# A Nanobody Against a Cro/CI Family Regulator: How Side Chains Shape the Interface

## The target and its site

The target is a Cro/CI family transcriptional regulator from Pseudomonadota, possibly one domain of a longer protein. Members of this family typically bind DNA through a helix-turn-helix fold. The binder is a nanobody, a single antibody domain that reaches its target mainly through three loops, CDR1, CDR2 and CDR3.

Every structure and binding effect described here was computed by a model; none was measured in a laboratory.

Target sequence: MSNVNQVIDKAVSIVGSKSALANKLNITKQAVHNWYLASKVPAERCLEIEELTNGAVTCEQLRPDLNWSILRSTSDA

Starting binder sequence: QVQLQESGGGLVQAGGSLRLSCAASGSISSITLWTWYRQAPGKQREWVATMGYNGDTHYASSVEGRFTLSRDNAKNTVYLQMNSLKPEDTAVYYCNLRQDRVNYWGQGTQVTVSS

Co-folded model of the target and the binder:
Amino acid sequence: MSNVNQVIDKAVSIVGSKSALANKLNITKQAVHNWYLASKVPAERCLEIEELTNGAVTCEQLRPDLNWSILRSTSDA
Amino acid sequence: QVQLQESGGGLVQAGGSLRLSCAASGSISSITLWTWYRQAPGKQREWVATMGYNGDTHYASSVEGRFTLSRDNAKNTVYLQMNSLKPEDTAVYYCNLRQDRVNYWGQGTQVTVSS
Repeated sequence: MSNVNQVIDKAVSIVGSKSALANKLNITKQAVHNWYLASKVPAERCLEIEELTNGAVTCEQLRPDLNWSILRSTSDA
Repeated sequence: QVQLQESGGGLVQAGGSLRLSCAASGSISSITLWTWYRQAPGKQREWVATMGYNGDTHYASSVEGRFTLSRDNAKNTVYLQMNSLKPEDTAVYYCNLRQDRVNYWGQGTQVTVSS
């Protein structure tokens, strides 16, 4: 609970506010609030948040229960 | 548009300190995101530190407690104070500024920490 919410807080802090995060993601503030209530960020939003925060918040931090290794492939690096 | 110039890199003994600067010129917004990355030879670029839109700072765990990010708004410059440097901090350090959904990059500055 608190660990994921701390990661969401980091993203909110970097982008400025819950409203700013919601606006940049083109979602509602209530959707962001619901992530706190559930202590869970939808998988499809994790990539957007990682990009919005320039890598300061990662998909692995937001959803440690999921396998993100394909995003970290070095086949094209 | 926006141009970034990093400076302050160099050769330093382990345990030493360096201060990197990233000076922005051009049309700089008051709402900007500043990020330092670093890249060692043969490795992927690594996130180091970010100053958020409200001026709060965030650090990679590998540098937290040793590096401090600060900003001089009058000069449109951010600084990365790097203390207690280790050989594993050796890399080219890149500054990134994001505004209006556009990322601007500097050319990088070399930091070499000898053991």

Residues are numbered sequentially along each chain, so nanobody numbers may differ from standard antibody schemes.

The site combines helical residues (Lys10, Ser13, Ile14, Val15, Lys24, Glu51, Leu52 and Thr53) with loop residues (Gly16, Asn54, Gly55, Ala56, Thr74 and Ser75). It offers a nonpolar patch around Ile14 and Val15, a negative charge at Glu51, positive charges at Lys10 and Lys24, and polar groups at Ser13 and Asn54. Both chains have an Asn54, so each mention says which is meant.

In the starting model, CDR2 of the binder lay along the Ser13 to Gly16 stretch, while Arg98 in CDR3 reached Glu51. Each step below was compared with the best design so far, and mutations that were not kept were undone before the next step.

## Tyr53 and the CDR3 arginines

The first step combined Y53L in CDR2 with R98K in CDR3. The backbone of Tyr53 hydrogen-bonded with the backbone of target Ile14, and its side chain packed against Val15 and Lys24. Arg98 formed a salt bridge with Glu51 and hydrogen bonds to the backbone of Glu51 and Leu52 and to target Asn54. Predicted affinity was essentially unchanged, so the starting design remained the reference. Leu53 kept the backbone bond and Val15 but lost Lys24. Lys98 kept its bonds to the Glu51 backbone and Asn54, without the salt bridge. Lysine's retained positive charge may have helped limit the damage.

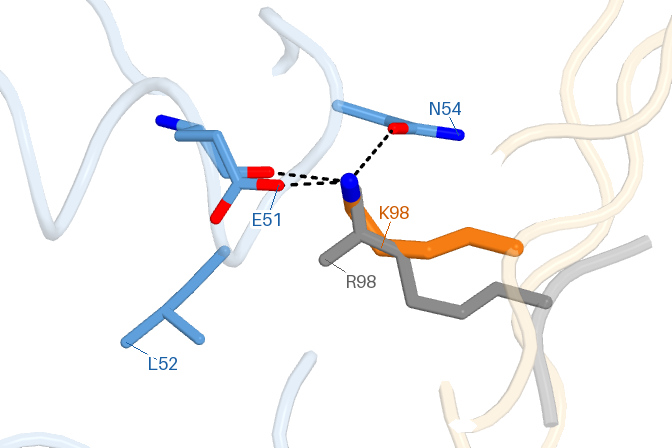
R98K beside target Glu51, Leu52 and Asn54, with the old side chain in gray, the new one in orange and the target's residues in blue. Here and below, any dashes link polar atoms that lie close in one sampled model; the text goes by what most predictions agree on, which may be fewer bonds.

Next came R101L, also in CDR3, where Arg101 had only grazed target Lys24. The variant ranked lower and was not kept. Leu101 made no lasting contact with the target, although His58 gained a hydrogen bond to Ser13. These contacts do not explain the drop.

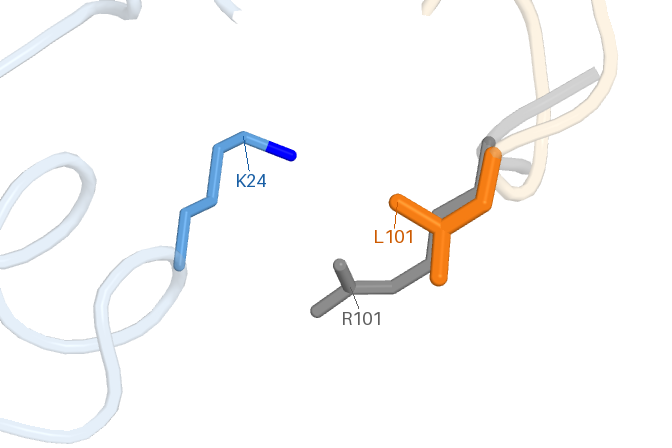
R101L near target Lys24.

## CDR1 and the polar side of CDR2

The following step paired T35Q in CDR1 with H58V in CDR2. Thr35 hydrogen-bonded to target Asn54 and packed against it; His58 packed on Lys10 and Ile14. Predicted affinity fell sharply, and both mutations were dropped. The model could not place this variant with confidence, so its new contacts cannot be read. One possible factor is that valine lacks histidine's aromatic ring and polar groups, but the pair does not show which mutation did the harm.

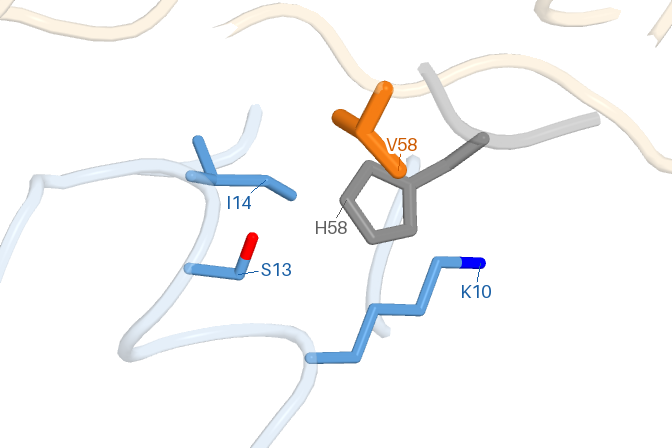
H58V near target Lys10, Ser13 and Ile14.

Then L33G in CDR1 was tested with D56L in CDR2. Leu33 packed on target Asn54, while Asp56 hydrogen-bonded to Ser13 and packed against it. This variant was predicted to bind far more weakly, leaving the best design so far in place. Again, no reliable arrangement emerged. Glycine removes a nonpolar side chain and leucine cannot replace aspartate's hydrogen bond, so either change could plausibly have contributed.

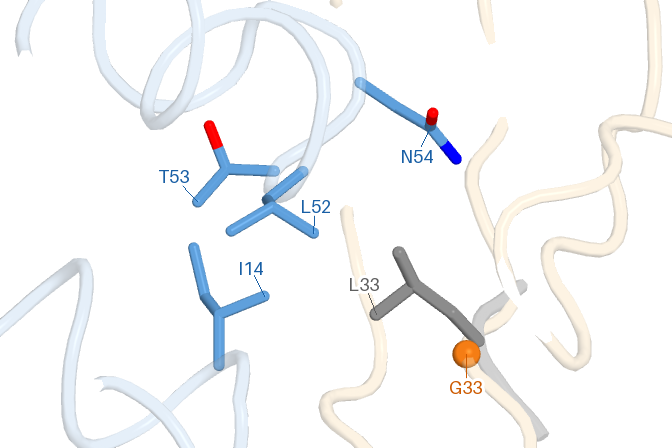
L33G near target Ile14, Leu52, Thr53 and Asn54.

Another pair within CDR2 joined Y53R to D56I. Tyr53 supplied the backbone bond with Ile14 and the packing on Val15 and Lys24; Asp56 held Ser13. The result was a large predicted loss of affinity, and neither mutation was retained. The binding position became uncertain. A likely contributor is charge: Arg53 would bring a positive group towards Lys24, while Ile56 gives up a negative one.

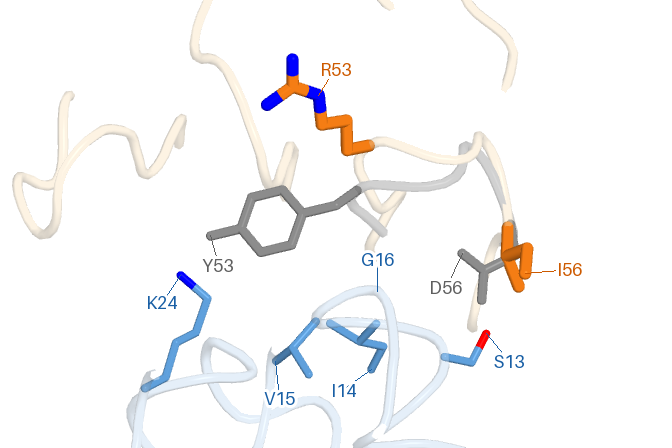
Y53R and D56I, laid onto the earlier design's pose, near target Ser13, Ile14, Val15, Gly16 and Lys24.

G52A was then combined with D56N. Gly52 only grazed Ile14, whereas Asp56 made the hydrogen bond to Ser13. The variant ranked far lower, so the starting residues were restored. Both substitutions look modest, yet the model lost its confident placement. Asparagine is still polar but lacks aspartate's negative charge, which may matter here; the added methyl group at position 52 is an equally open explanation.

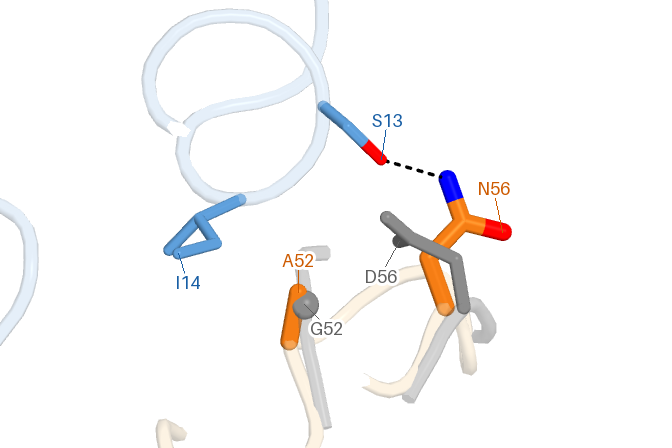
G52A and D56N near target Ser13 and Ile14.

## Arg98, Gly52 and His58

Attention returned to CDR3 with R98T and R101T together. Arg98 carried the salt bridge to Glu51, the bonds to the Glu51 and Leu52 backbone and the bond to target Asn54; Arg101 just touched Lys24. Predicted affinity decreased greatly, and the pair was rejected. The complex could no longer be positioned reliably. Threonine is short and uncharged, so losing Arg98's reach and charge is a reasonable suspect, though the two mutations were not separated.

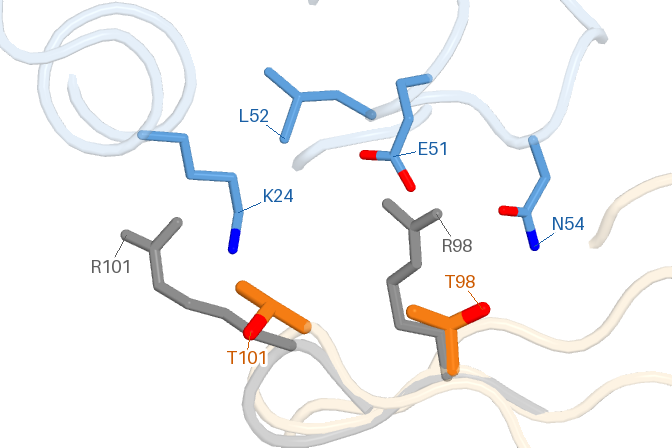
R98T and R101T, laid onto the earlier design's pose, near target Lys24, Glu51, Leu52 and Asn54.

G52M tested position 52 alone. Gly52 had no side chain and made only a light contact with Ile14. The variant was predicted to bind much more weakly, and glycine stayed. No trustworthy placement was found for the methionine version. The simplest inference is size: a long side chain may not fit where glycine sits close to the target.

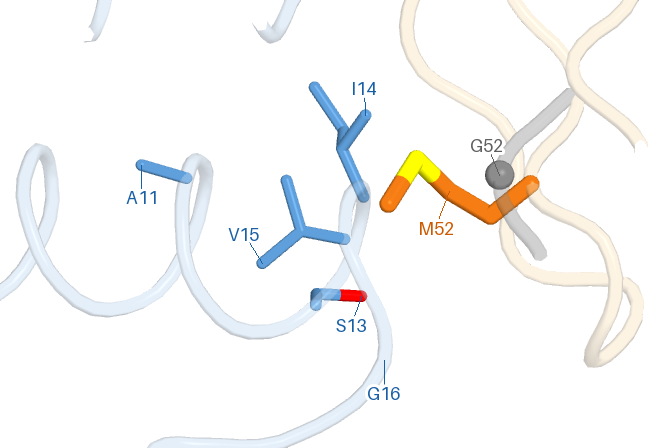
G52M, laid onto the earlier design's pose, near target Ala11, Ser13, Ile14, Val15 and Gly16.

H58Q likewise stood alone. His58 packed on Lys10 and Ile14. Predicted affinity fell, plainly but not drastically, and histidine was kept. Gln58 still packed on both residues and even gained a hydrogen bond to Ser13. An extra polar contact therefore did not compensate; the loss of the aromatic ring may be part of the reason.

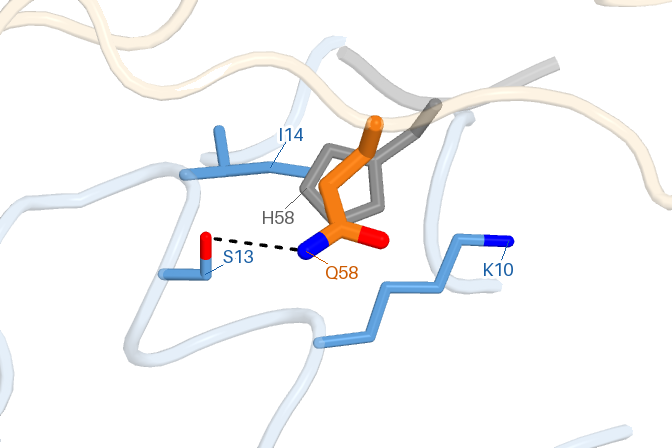
H58Q near target Lys10, Ser13 and Ile14.

## The center of CDR2 and the edge of CDR3

T50I addressed a CDR2 residue that had only skimmed Ile14, Thr53 and Ala56 on the target. Predicted affinity rose, and T50I became part of the best design so far. Ile50 packed on Ile14 and Ala56, and His58 gained a hydrogen bond to Ser13. A larger, nonpolar side chain suits these nonpolar neighbors, which probably accounts for some of the gain.

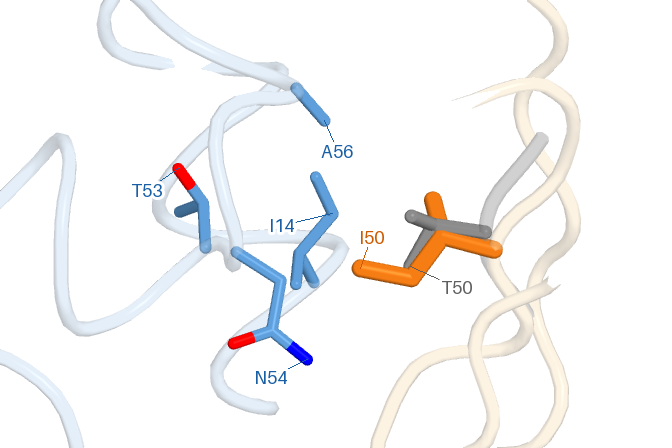
T50I near target Ile14, Thr53, Asn54 and Ala56.

The next step added T57L in CDR2 and N103H in CDR3. Thr57 had no lasting target contact, and Asn103 only brushed target Asn54. The double mutant ranked higher, so both mutations were carried forward with T50I. Leu57 still made no steady contact, while His103 lightly touched Glu51 and Asn54. Trp47 lost its packing on Gly55, and Ile50 lost Ala56. The contacts do not account for the improvement, nor can it be assigned to either mutation.

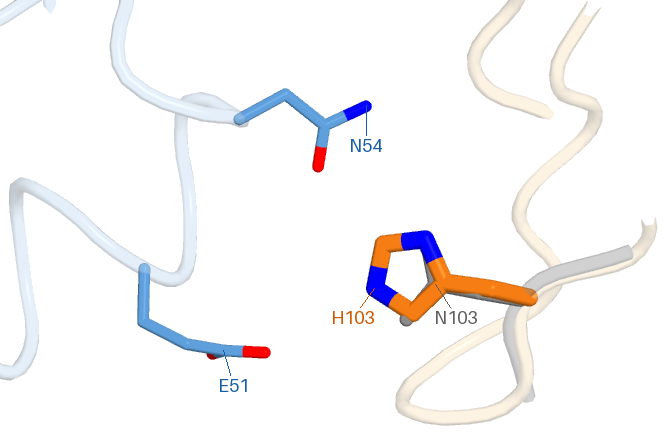
N103H near target Glu51 and Asn54.

## The Glu51 end and the Ile14 patch

Y53F was paired with R98H. Tyr53 still had its backbone bond with Ile14 and its packing on Val15 and Lys24. Arg98 now packed on Glu51 and Leu52 as well as making its salt bridge and hydrogen bonds. Predicted affinity dropped by a large margin, and both original residues were kept. The model gave no dependable placement. Histidine is shorter than arginine and often uncharged, a plausible weakness beside Glu51, but the contribution of Y53F remains unknown.

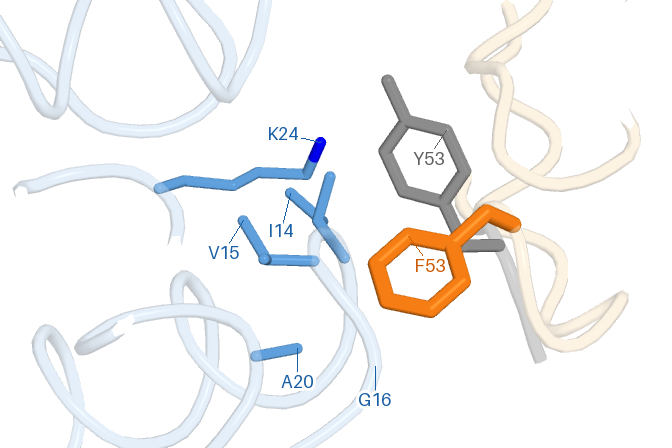
Y53F near target Ile14, Val15, Gly16, Ala20 and Lys24.

R98D then changed the same CDR3 position by itself, putting at stake the salt bridge to Glu51, the backbone bonds to Glu51 and Leu52, and the bond to target Asn54. The variant was predicted to bind far more weakly and was discarded. Asp98 merely grazed Asn54. Here a single mutation isolates the effect, and charge offers a clear likely reason: aspartate would be repelled by Glu51, where arginine was attracted.

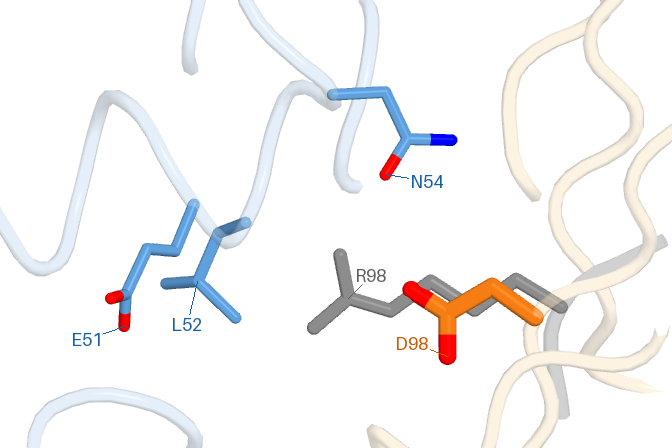
R98D near target Glu51, Leu52 and Asn54.

I50W was tested with H103N, which reversed the earlier change at position 103. Ile50 packed on Ile14; His103 lightly touched Glu51 and target Asn54. The pair ranked far lower, so Ile50 and His103 remained. No settled binding position was obtained. Tryptophan is nonpolar like isoleucine but much bulkier, so crowding is a reasonable guess, with the share due to H103N unresolved.

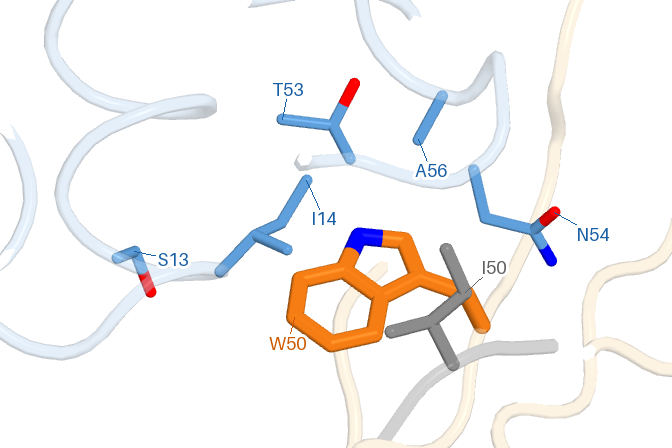
I50W near target Ser13, Ile14, Thr53, Asn54 and Ala56.

## CDR1 beside the target's Asn54

T35Y and Y53L came together next. Thr35 hydrogen-bonded to target Asn54, and Tyr53 provided its backbone bond with Ile14 and packing on Val15 and Lys24. A steep fall in predicted affinity followed, and neither mutation was adopted. The variant's placement was unreliable. Tyrosine is far larger than threonine and may not fit at position 35, but this pair cannot establish that.

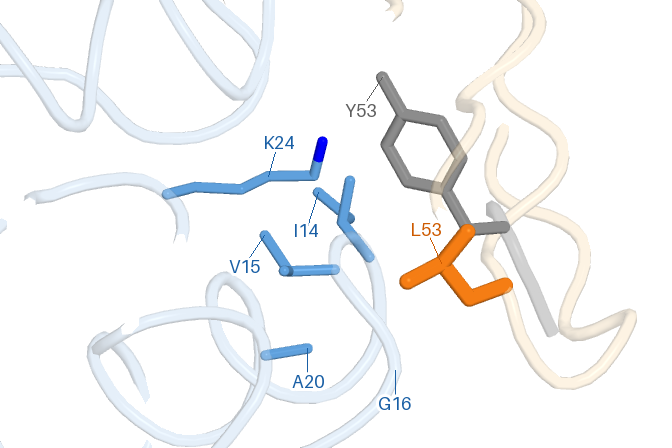
Y53L near target Ile14, Val15, Gly16, Ala20 and Lys24.

L33M in CDR1 was then joined to R101N in CDR3. In the best design so far, Leu33 touched Ile14, Leu52 and target Asn54 only lightly, while Arg101 hydrogen-bonded to the backbone of Lys24 and packed on Leu52. Predicted affinity increased, and both mutations were carried forward. Met33 packed on Ile14, Thr53 and Asn54; Asn101 only brushed Lys24. Methionine's long, flexible, nonpolar side chain may explain the fuller CDR1 contact, though the gain belongs to the pair.

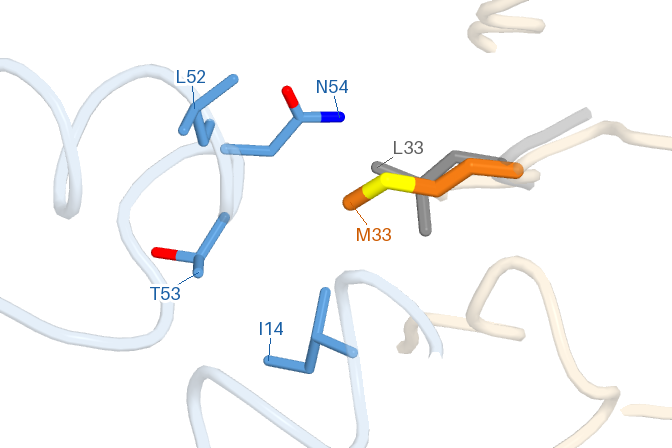
L33M near target Ile14, Leu52, Thr53 and Asn54.

## Binder Asn54 beside Gly16

N54Y changed the CDR2 asparagine, whose side chain hydrogen-bonded to the backbone of target Gly16 and packed against that residue. The variant ranked lower, and asparagine was retained. Tyr54 still packed on Gly16 but lost the hydrogen bond, a likely cause of the decline. Trp47 regained packing on Gly55, which evidently was not enough to offset it.

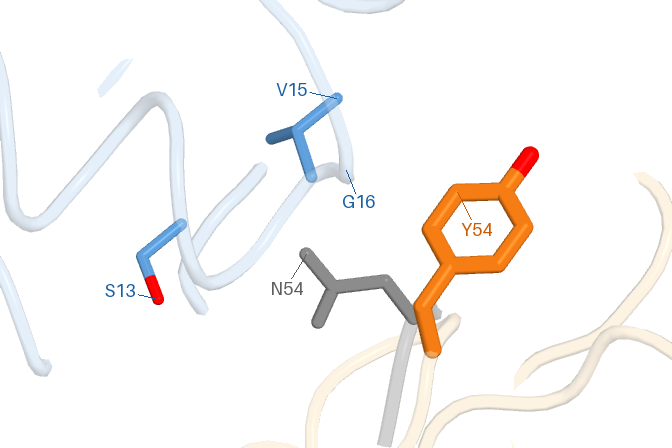
N54Y near target Ser13, Val15 and Gly16.

Y53L was also combined with N54L. Tyr53 contributed the backbone bond with Ile14 and packing on Val15 and Lys24; binder Asn54 contributed its bond to Gly16. Predicted affinity fell heavily, and both mutations were set aside. Leu53 kept the backbone bond and Val15 but lost Lys24. Leu54 packed on Gly16 without the hydrogen bond, as a nonpolar side chain must, and Met33 lost Thr53. The combined losses fit the direction of the result.

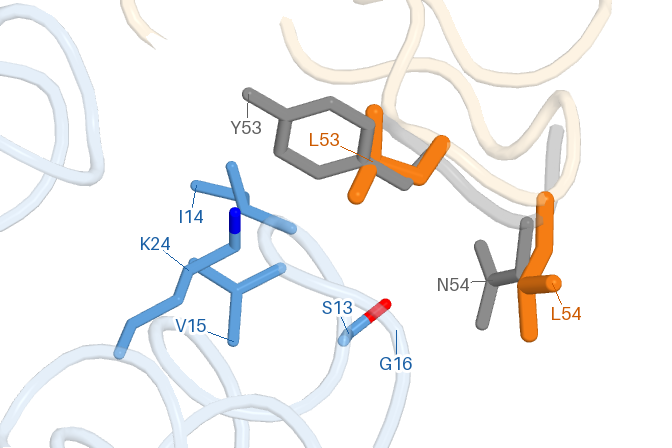
Y53L and N54L near target Ser13, Ile14, Val15, Gly16 and Lys24.

## The final design

The overall best design carried L33M, T50I, T57L, R101N and N103H. It was predicted to bind far more tightly than the starting design, with a confidently modelled interface.

Final binder sequence: QVQLQESGGGLVQAGGSLRLSCAASGSISSITMWTWYRQAPGKQREWVAIMGYNGDLHYASSVEGRFTLSRDNAKNTVYLQMNSLKPEDTAVYYCNLRQDNVHYWGQGTQVTVSS

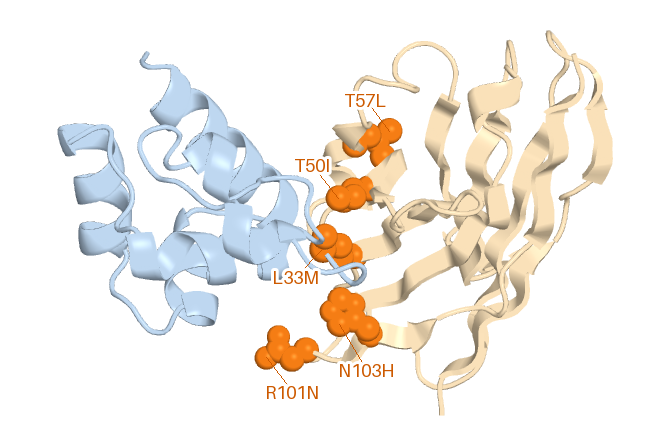
The whole final complex, with the target in pale blue, the binder in pale orange and the side chains that differ from the start shown as orange spheres.

## What this target wants from a binder

The predictions favor a long, positively charged side chain at position 98, facing Glu51. Arginine is the best supported choice: aspartate alone was severely damaging, and threonine and histidine failed in pairs. Lysine was tolerated once, alongside Y53L.

Along the Ser13 to Gly16 stretch, they favor Asn54 on the binder for its hydrogen bond to Gly16, and Asp56 for its bond to Ser13. The case for Asp56 is less direct, because every replacement there was paired with another mutation. Tyr53 is also worth keeping, with similar doubt: leucine was neutral in one pair, but every other pair that changed this residue did badly. His58 is preferred over glutamine, even when glutamine gains a contact.

Near Ile14, a mid-sized nonpolar residue such as isoleucine suits position 50, while tryptophan is a risk. Methionine at position 33 is promising, though it was tested only with R101N. Gly52 should stay small; methionine was harmful alone, and even alanine appeared in a failed pair. Thr35 is the cautious choice beside target Asn54, since both larger replacements failed in combination.

Positions 57, 101 and 103 are harder to read. Leu57 and His103 arrived together, and Asn101 arrived with Met33, so none has earned separate credit. Above all, the predictions warn against negative charge facing Glu51, bulk at position 52, and giving up the polar contacts to Ser13 and Gly16 for nonpolar surface.